Design review of an antibody Fv against a bacterial CN hydrolase domain-containing protein

Target sequence: MVIGFMICTEVMFTEWARHYGRQGVNILAVPRATPPHARWEVAPRMAAISSGAFVISSNHAGNQLFGGRGLIIDPDGEILAETSRQTPFVTAEIDLEVSAQAKKTYPRDVQE

Starting Fv: VH: QVQLQQSGPDVVRPGVSVKISCKGSGYNLTLPVFHWVKQSHAKSLEWIGVIYLASGNTKYNQKFKGKAAITVDKSSSTAYLELARLTSEDSAIYYCASGMPTFFMKYWGQGTSVTVSS VL: DIVLTQSPATLSVTPGDSVSLSCRASQTIGKNLHWYQQKSHESPRLLIKYATSLVSGIPSRFSGSGSGTDFTLSINSVETEDFGMYFCQQNLNKLLTFGAGTKLELK

This is the structural model for those sequences.
Amino acid sequence: MVIGFMICTEVMFTEWARHYGRQGVNILAVPRATPPHARWEVAPRMAAISSGAFVISSNHAGNQLFGGRGLIIDPDGEILAETSRQTPFVTAEIDLEVSAQAKKTYPRDVQE
Amino acid sequence: QVQLQQSGPDVVRPGVSVKISCKGSGYNLTLPVFHWVKQSHAKSLEWIGVIYLASGNTKYNQKFKGKAAITVDKSSSTAYLELARLTSEDSAIYYCASGMPTFFMKYWGQGTSVTVSS
Amino acid sequence: DIVLTQSPATLSVTPGDSVSLSCRASQTIGKNLHWYQQKSHESPRLLIKYATSLVSGIPSRFSGSGSGTDFTLSINSVETEDFGMYFCQQNLNKLLTFGAGTKLELK
């Protein structure tokens, strides 16, 4: 198991996620502080796709500005689990072989 | 322990619809998807489709488009399969299933028998 | 659609025999092939994931091999509890299909 980290602004740069993927990273931890809008979930979903890693992304829940929706995202960009103010904790089982196989597929297998 | 508890058997007449439930429970883990699988009297298994709990996104086997509708209630972790315009060929055992990864099935419900009698 | 062809349809054996069950895909699917056992009056049980990986809690007499289009489930020294149906399943592009199954029965 190889874990990488990206902060909120870094997740907007797909080249960083792709770099982690080529290093063999299986899980990217991505702390966020974003408003509650689906557009702000595009970047962590794309990071999962670019890296072929699972993305575990917290979202700040402590004030009115931020949405508090944490996400667990699979290497195909699908949301597997979420948190909310009402359900602030989530636990999910992941299979690292999913990440290993994803790295062998388009677009992770494209040469740079 | 992860458990998938399905609704009880149904005997129905041709032409009506039936709705089967599948409740996930008994676990510290979130199940990301619910699959539905048909098993006919010939024992063959057919994948009907899948729903993702968090997004509500669905994907269907083309054979079952127009026949099956999969929905979910996030708050109760319950998935539903609705079968429309039933014929005798819809008589089968219907399973729900789940797991991580989302494309094979580690956890299975007990099955729900649907019998369409004329 | 990707078709999985299982053979033989029925395999009659005595306990202690070693057997191989075949699953052939209509196009290459890599290692995206999984095996299930279903005993009489039970739900299916996952045995092998990714063509070759034994699921935790499954007896070591079960093994899987193959990639691409040709896959095999092997049972070394069949036990009486092993009788039932065996299914292969593929997941390429998140469209799942099952083979028709192989019945393993007492000779």

The site is largely acidic, spanning target D74 to E82, the stretch from T91 to D95, and a helix from E97 onward. At the start, VH CDR-H1 and CDR-H2 cover E78 to E82 and reach T91, while CDR-H3 lies against L80, I94 and V98. Binder lysines pair with D76, E82, E93 and D95. Binder residues are labelled VH or VL, unlabelled residues are the target's, and numbering is sequential along each chain. All structures and outcomes here are computed, with no experimental test.

Trial 1, VH Y52L/N57D, is predicted to impair binding severely. These CDR-H2 residues start beside E78, the tyrosine packed against it, and the variant cannot be placed reliably. Losing the ring or putting an acid next to E78 could each be responsible.

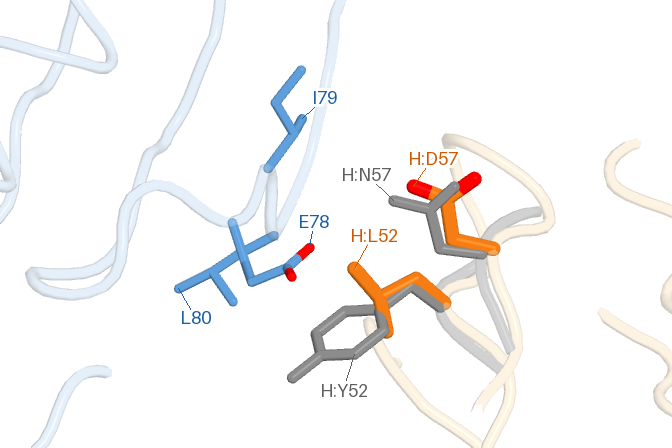
VH Y52L/N57D laid onto the earlier pose near E78, I79 and L80, with old side chains gray, new ones orange and target residues blue. Here and below, any dashes link polar atoms that lie close in one sampled model; the description keeps to bonds found in a majority of the models.

Trial 2, VH N28T, leaves the score essentially unchanged. Both side chains only graze T91 from CDR-H1, so little seems to be at stake.

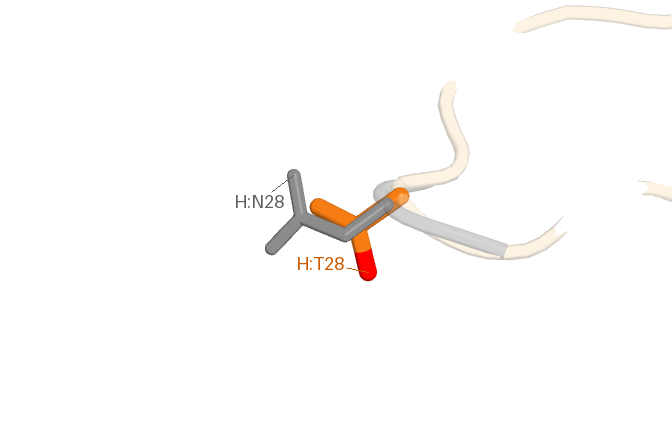
VH N28T, with no target residue close enough to draw.

In trial 3, VH T30S performs on a par with the incumbent in silico. Serine gives up threonine's packing on A81 and V90 but keeps the backbone hydrogen bond to T91. The methyl group appears dispensable.

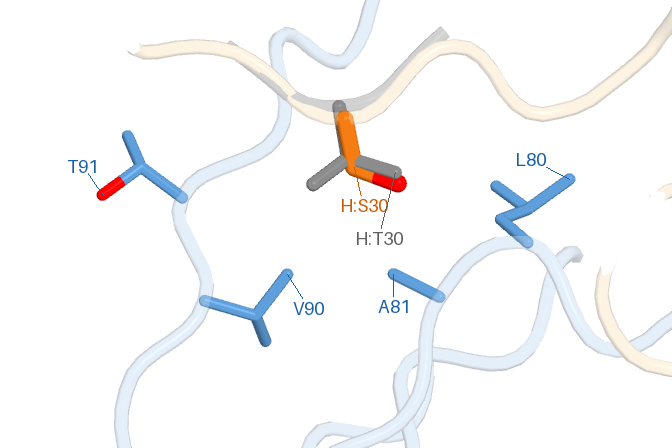
VH T30S with L80, A81, V90 and T91.

Trial 4, VH M100K/T102I, is far inferior by the score. In CDR-H3, the methionine packs against F54, L80, E93 and I94, while the threonine just brushes D74 and L80. No dependable pose emerges for the variant. Burying a charge in a mostly hydrophobic patch is a plausible cause, though the isoleucine may contribute.

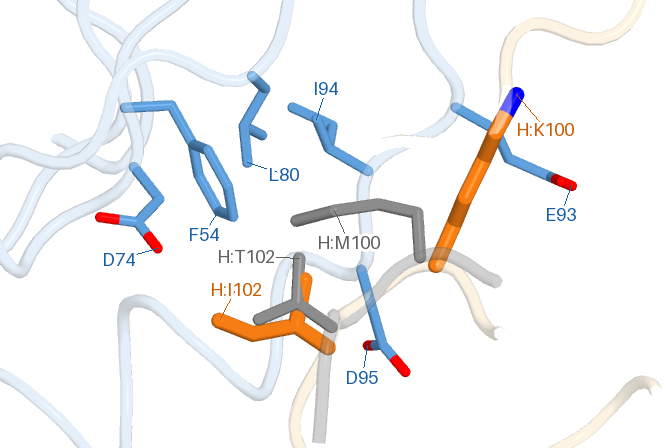
VH M100K/T102I with F54, D74, L80, E93, I94 and D95.

Trial 5, VH N28Q, makes no appreciable difference to predicted binding. The longer amide still only skims T91, again suggesting a peripheral position.

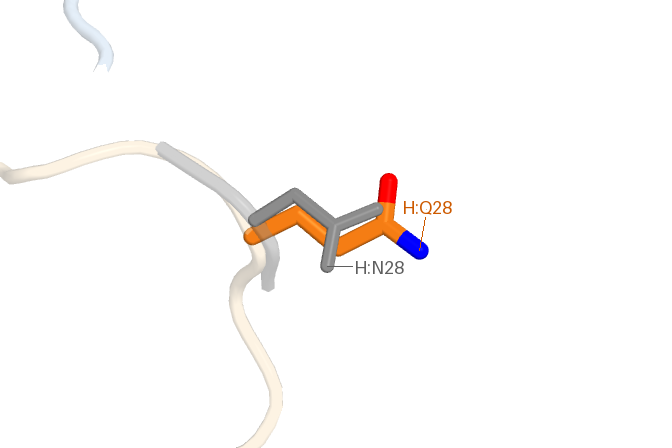
VH N28Q, with no target residue within drawing range.

Trial 6, VH L31S/F104Y, outperforms the incumbent in silico and replaces it. The phenylalanine in CDR-H3 hardly reaches D95, whereas tyrosine's hydroxyl hydrogen-bonds to it. The serine comes lightly against L80 and A81, where leucine had no stable contact. Nearby, VH M100 trades L80 for V98, VH P101 picks up L80, and VL Y50 gains V98, while CDR-H1 loses packing on A81 and A92. The hydrogen bond is an attractive explanation, but neither mutation is tested alone.

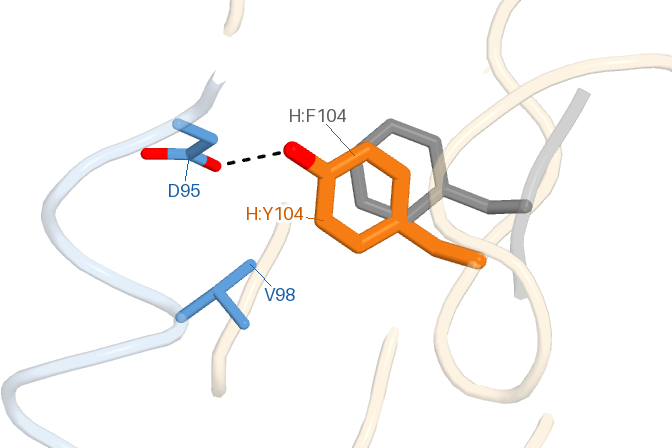
VH F104Y with D95 and V98.

Trial 7, VH M100I/VL N32Y, ties with the incumbent by the score. Isoleucine keeps I94 and exchanges V98 for E93 and D95. In CDR-L1, tyrosine packs on Q101 and T105, where asparagine only grazed Q101. The wider coverage brings no evident gain.

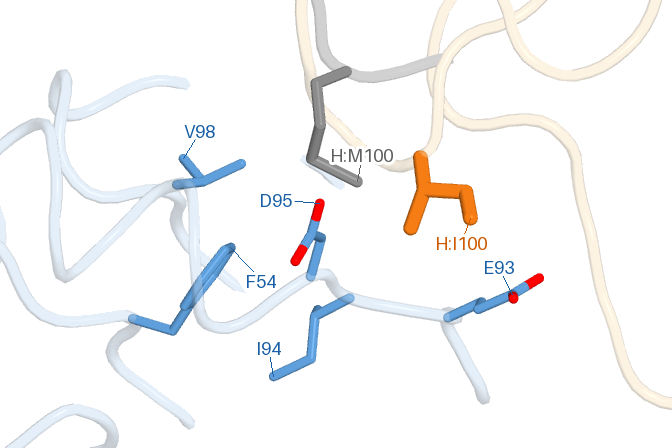
VH M100I with F54, E93, I94, D95 and V98.

In trial 8, VH T30D/A54G is predicted to impair binding. Aspartate retains the packing on V90 and the hydrogen bond to the T91 backbone, while glycine loses alanine's light contacts with I79 and A81. Added negative charge or a looser CDR-H2 might be the cost, but these small contact changes do not settle it.

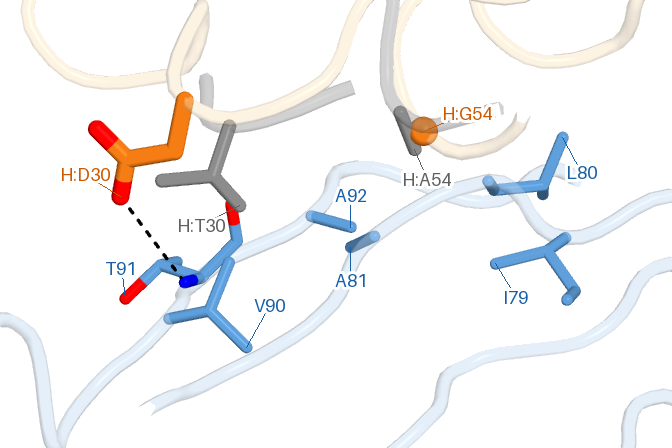
VH T30D/A54G with I79, L80, A81, V90, T91 and A92.

Trial 9, VH M100I alone, is neutral in silico. Isoleucine holds I94 and takes up E93, while VH P101 moves from L80 to V98 and VH K74 nears the like-charged R69. Either hydrophobic side chain seems to serve over I94.

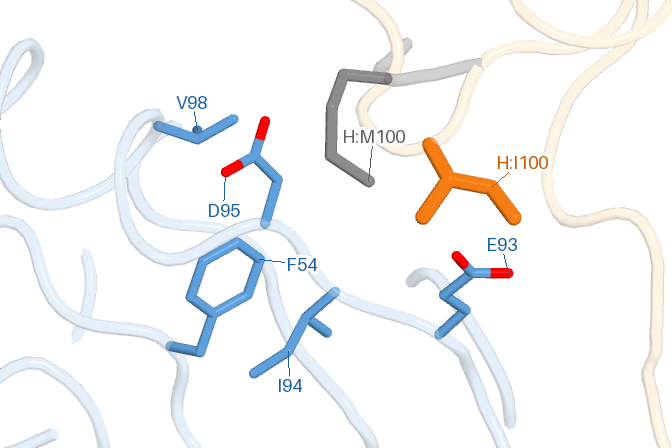
VH M100I alone, shown with F54, E93, I94, D95 and V98.

Trial 10, VH M100I/T102R/VL N32Y, is superior by the score, and all three mutations carry forward. Isoleucine packs on I94 and D95. The tyrosine hydrogen-bonds to E97 and packs against it and Q101, although VL Y50 loses V98 and Q101. Only the arginine separates this variant from trial 7, so it appears to tip the balance in this background. Contacts do not explain why, since neither it nor the old threonine touches the target consistently. Longer-range attraction to the acidic surface is one possibility.

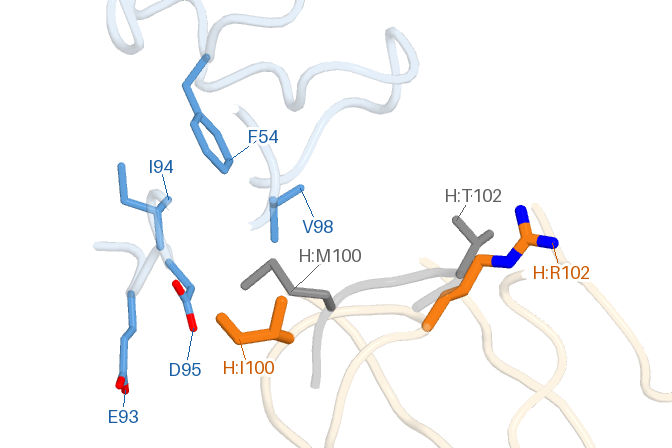
VH M100I/T102R with F54, E93, I94, D95 and V98.

Trial 11, VH S55P/Y104D, underperforms badly in silico. The variant has no trustworthy pose. Aspartate would put a negative charge where tyrosine hydrogen-bonds to D95, and proline could distort CDR-H2 where serine brushes E78. Either could account for the loss.

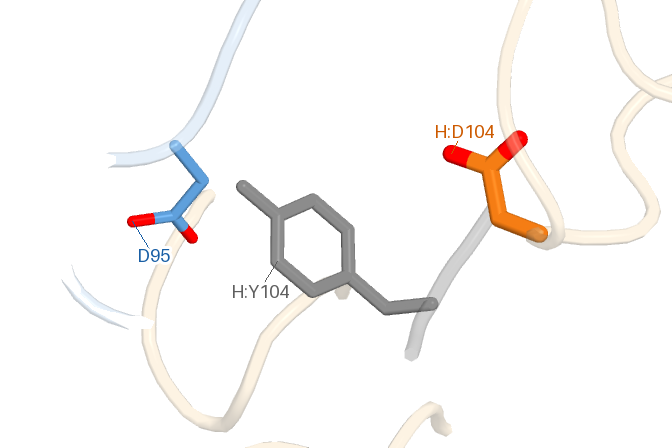
VH Y104D with D95.

Trial 12, VH P101T, is predicted to improve binding and becomes the incumbent. Proline only skims D74 and L80, while threonine packs on V98 and the pose shifts. VH I100 adds E93, VL Y32 hydrogen-bonds to the backbone of Q101 and A102, and VH K74 leaves R69. Some packing is lost, from VH F103 on Q101 and VH Y104 on D95. Removing proline's constraint may let CDR-H3 settle better against the helix.

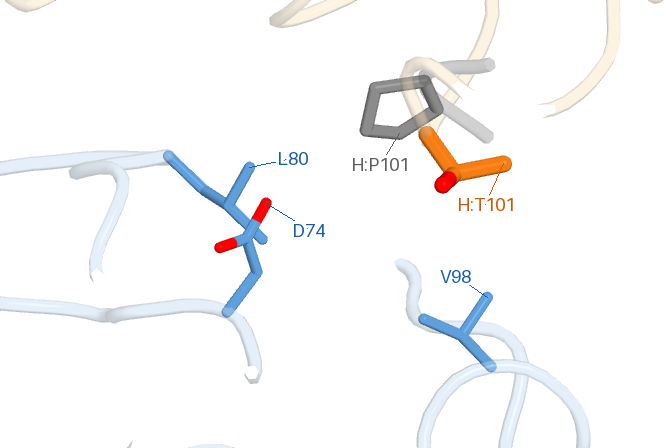
VH P101T with D74, L80 and V98.

With VL L92Y in trial 13, the score holds about level. Like leucine, the tyrosine in CDR-L3 makes only glancing contact with T105, so its ring seems to go unused.

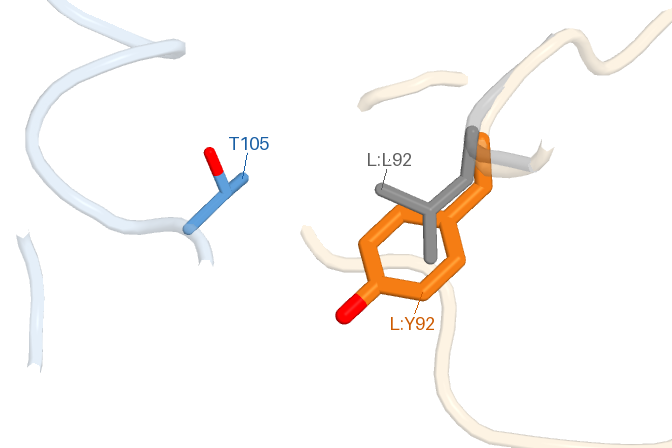
VL L92Y with T105.

Trial 14, VH T30N/VL G30Y/K31E, matches the incumbent in silico. VH position 30 has no stable contact before or after. In CDR-L1, tyrosine reaches T105, which glycine did not. Glutamate replaces a lysine that grazed Q101, packing on and hydrogen-bonding to that residue and forming a salt bridge with K104. These exposed contacts may barely repay the cost of displacing water.

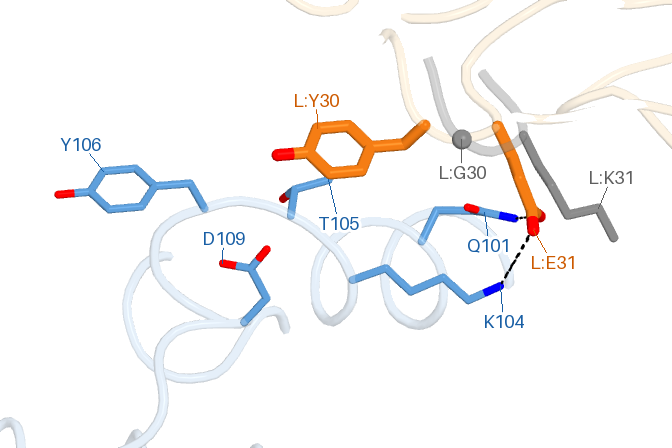
VL G30Y/K31E with Q101, K104, T105, Y106 and D109.

Trial 15, VL K31E/S53T, brings no clear change in predicted binding. The glutamate again engages Q101 and K104. In CDR-L2, threonine keeps serine's hydrogen bond to E97 and adds packing. An acid thus seems tolerated here, where it has a basic partner.

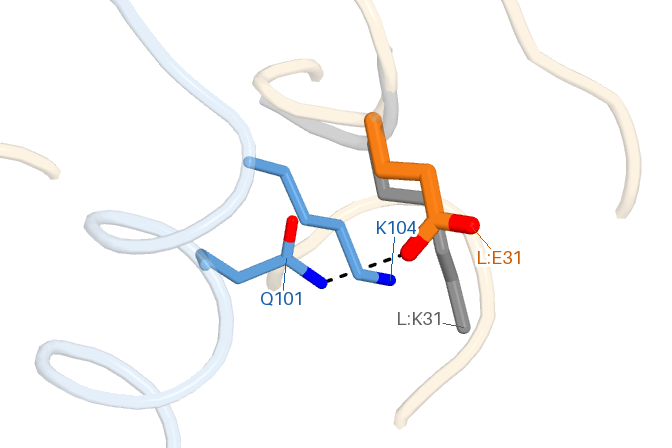
VL K31E with Q101 and K104.

Trial 16, VH Y52Q, is markedly inferior by the score. Glutamine hydrogen-bonds to the I79 backbone but forfeits tyrosine's packing on E78 and L80. VH P32 also loses L80, and VH N57 its hydrogen bond to E78. As a lone mutation, this points to the tyrosine itself, whose broad ring probably supports the neighbouring contacts.

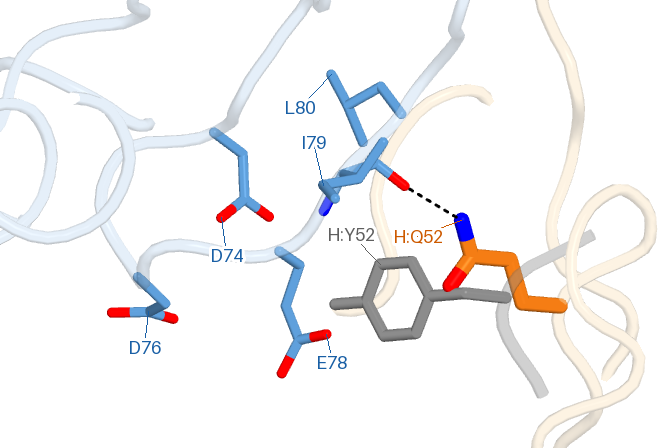
VH Y52Q with D74, D76, E78, I79 and L80.

In trial 17, VH Y52V/VL Y32R/Y50H underperforms in silico. Valine keeps E78 but not L80. Arginine only brushes Q101 and T105, losing tyrosine's backbone hydrogen bonds. Histidine hydrogen-bonds to D95 and Q101 but leaves V98, and VL S53 loses its bond to E97. New VH contacts with T91, I79 and E78 do not make up the difference. Reduced aromatic packing is a likely cause, though no single mutation can be blamed.

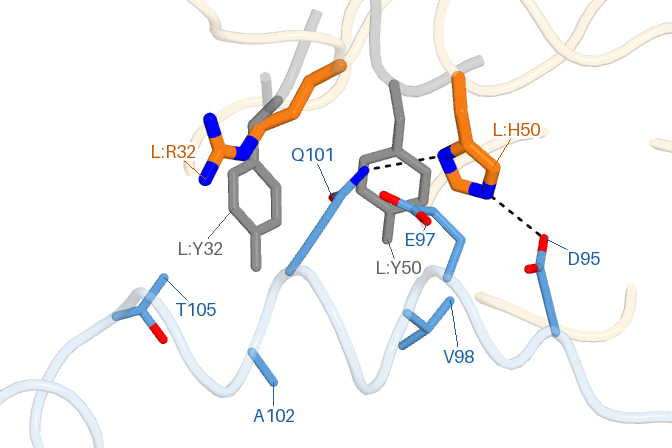
VL Y32R/Y50H with D95, E97, V98, Q101, A102 and T105.

Trial 18, VL G30Y, scores about the same as the incumbent. The ring packs on T105, out of glycine's reach, and VL K94 gains a salt bridge with E78. As in trial 14, extending along this edge shows no clear benefit.

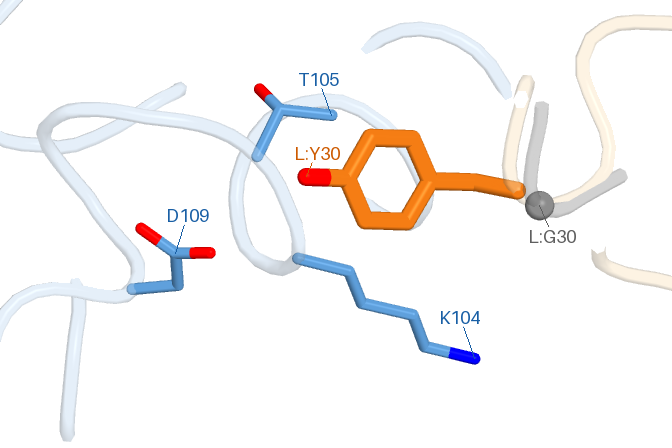
VL G30Y with K104, T105 and D109.

The best design is that of trial 12, carrying VH L31S/M100I/P101T/T102R/F104Y and VL N32Y. It far outperforms the start in silico, with moderate confidence in the modelled interface.

Final Fv: VH: QVQLQQSGPDVVRPGVSVKISCKGSGYNLTSPVFHWVKQSHAKSLEWIGVIYLASGNTKYNQKFKGKAAITVDKSSSTAYLELARLTSEDSAIYYCASGITRFYMKYWGQGTSVTVSS VL: DIVLTQSPATLSVTPGDSVSLSCRASQTIGKYLHWYQQKSHESPRLLIKYATSLVSGIPSRFSGSGSGTDFTLSINSVETEDFGMYFCQQNLNKLLTFGAGTKLELK

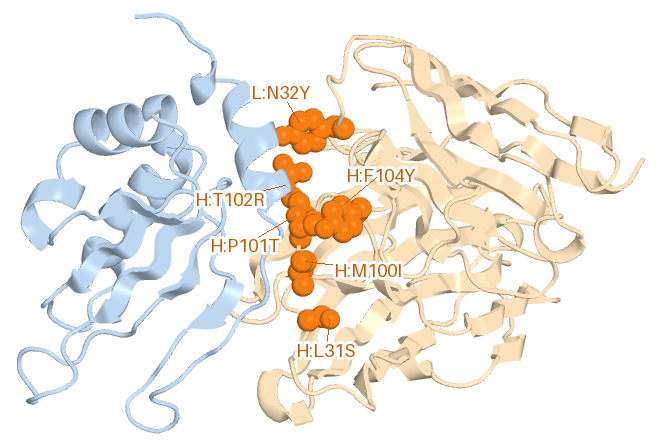
The final complex, with the target pale blue, the binder pale orange and side chains that differ from the start as orange spheres.

The predictions favor a binder that covers this target's hydrophobic patches and meets the surrounding acids with hydrogen-bond donors and positive charge. Tyrosine at VH 52, over E78 and L80, has the clearest support, since every variant replacing it falls behind. CDR-H3 is best served by a hydrophobic residue at VH 100 over I94, threonine rather than proline at VH 101 beside VH F103 on V98, and tyrosine at VH 104 for D95. Arginine is favored at VH 102 and pairs with D76 in the final model. VL Y32 and VL Y50 cover the helix, VH N57 and VL S53 hydrogen-bond to E78 and E97, and framework VH K74 and VL K49 pair with E82 and D95.

The predictions argue against stripping out the interface tyrosines and, more tentatively because those trials combine mutations, against a charge at VH 100 or acids facing E78 and D95. The tested changes at VH 28 and VL 30, 31, 53 and 92 offer little, even when they add contacts.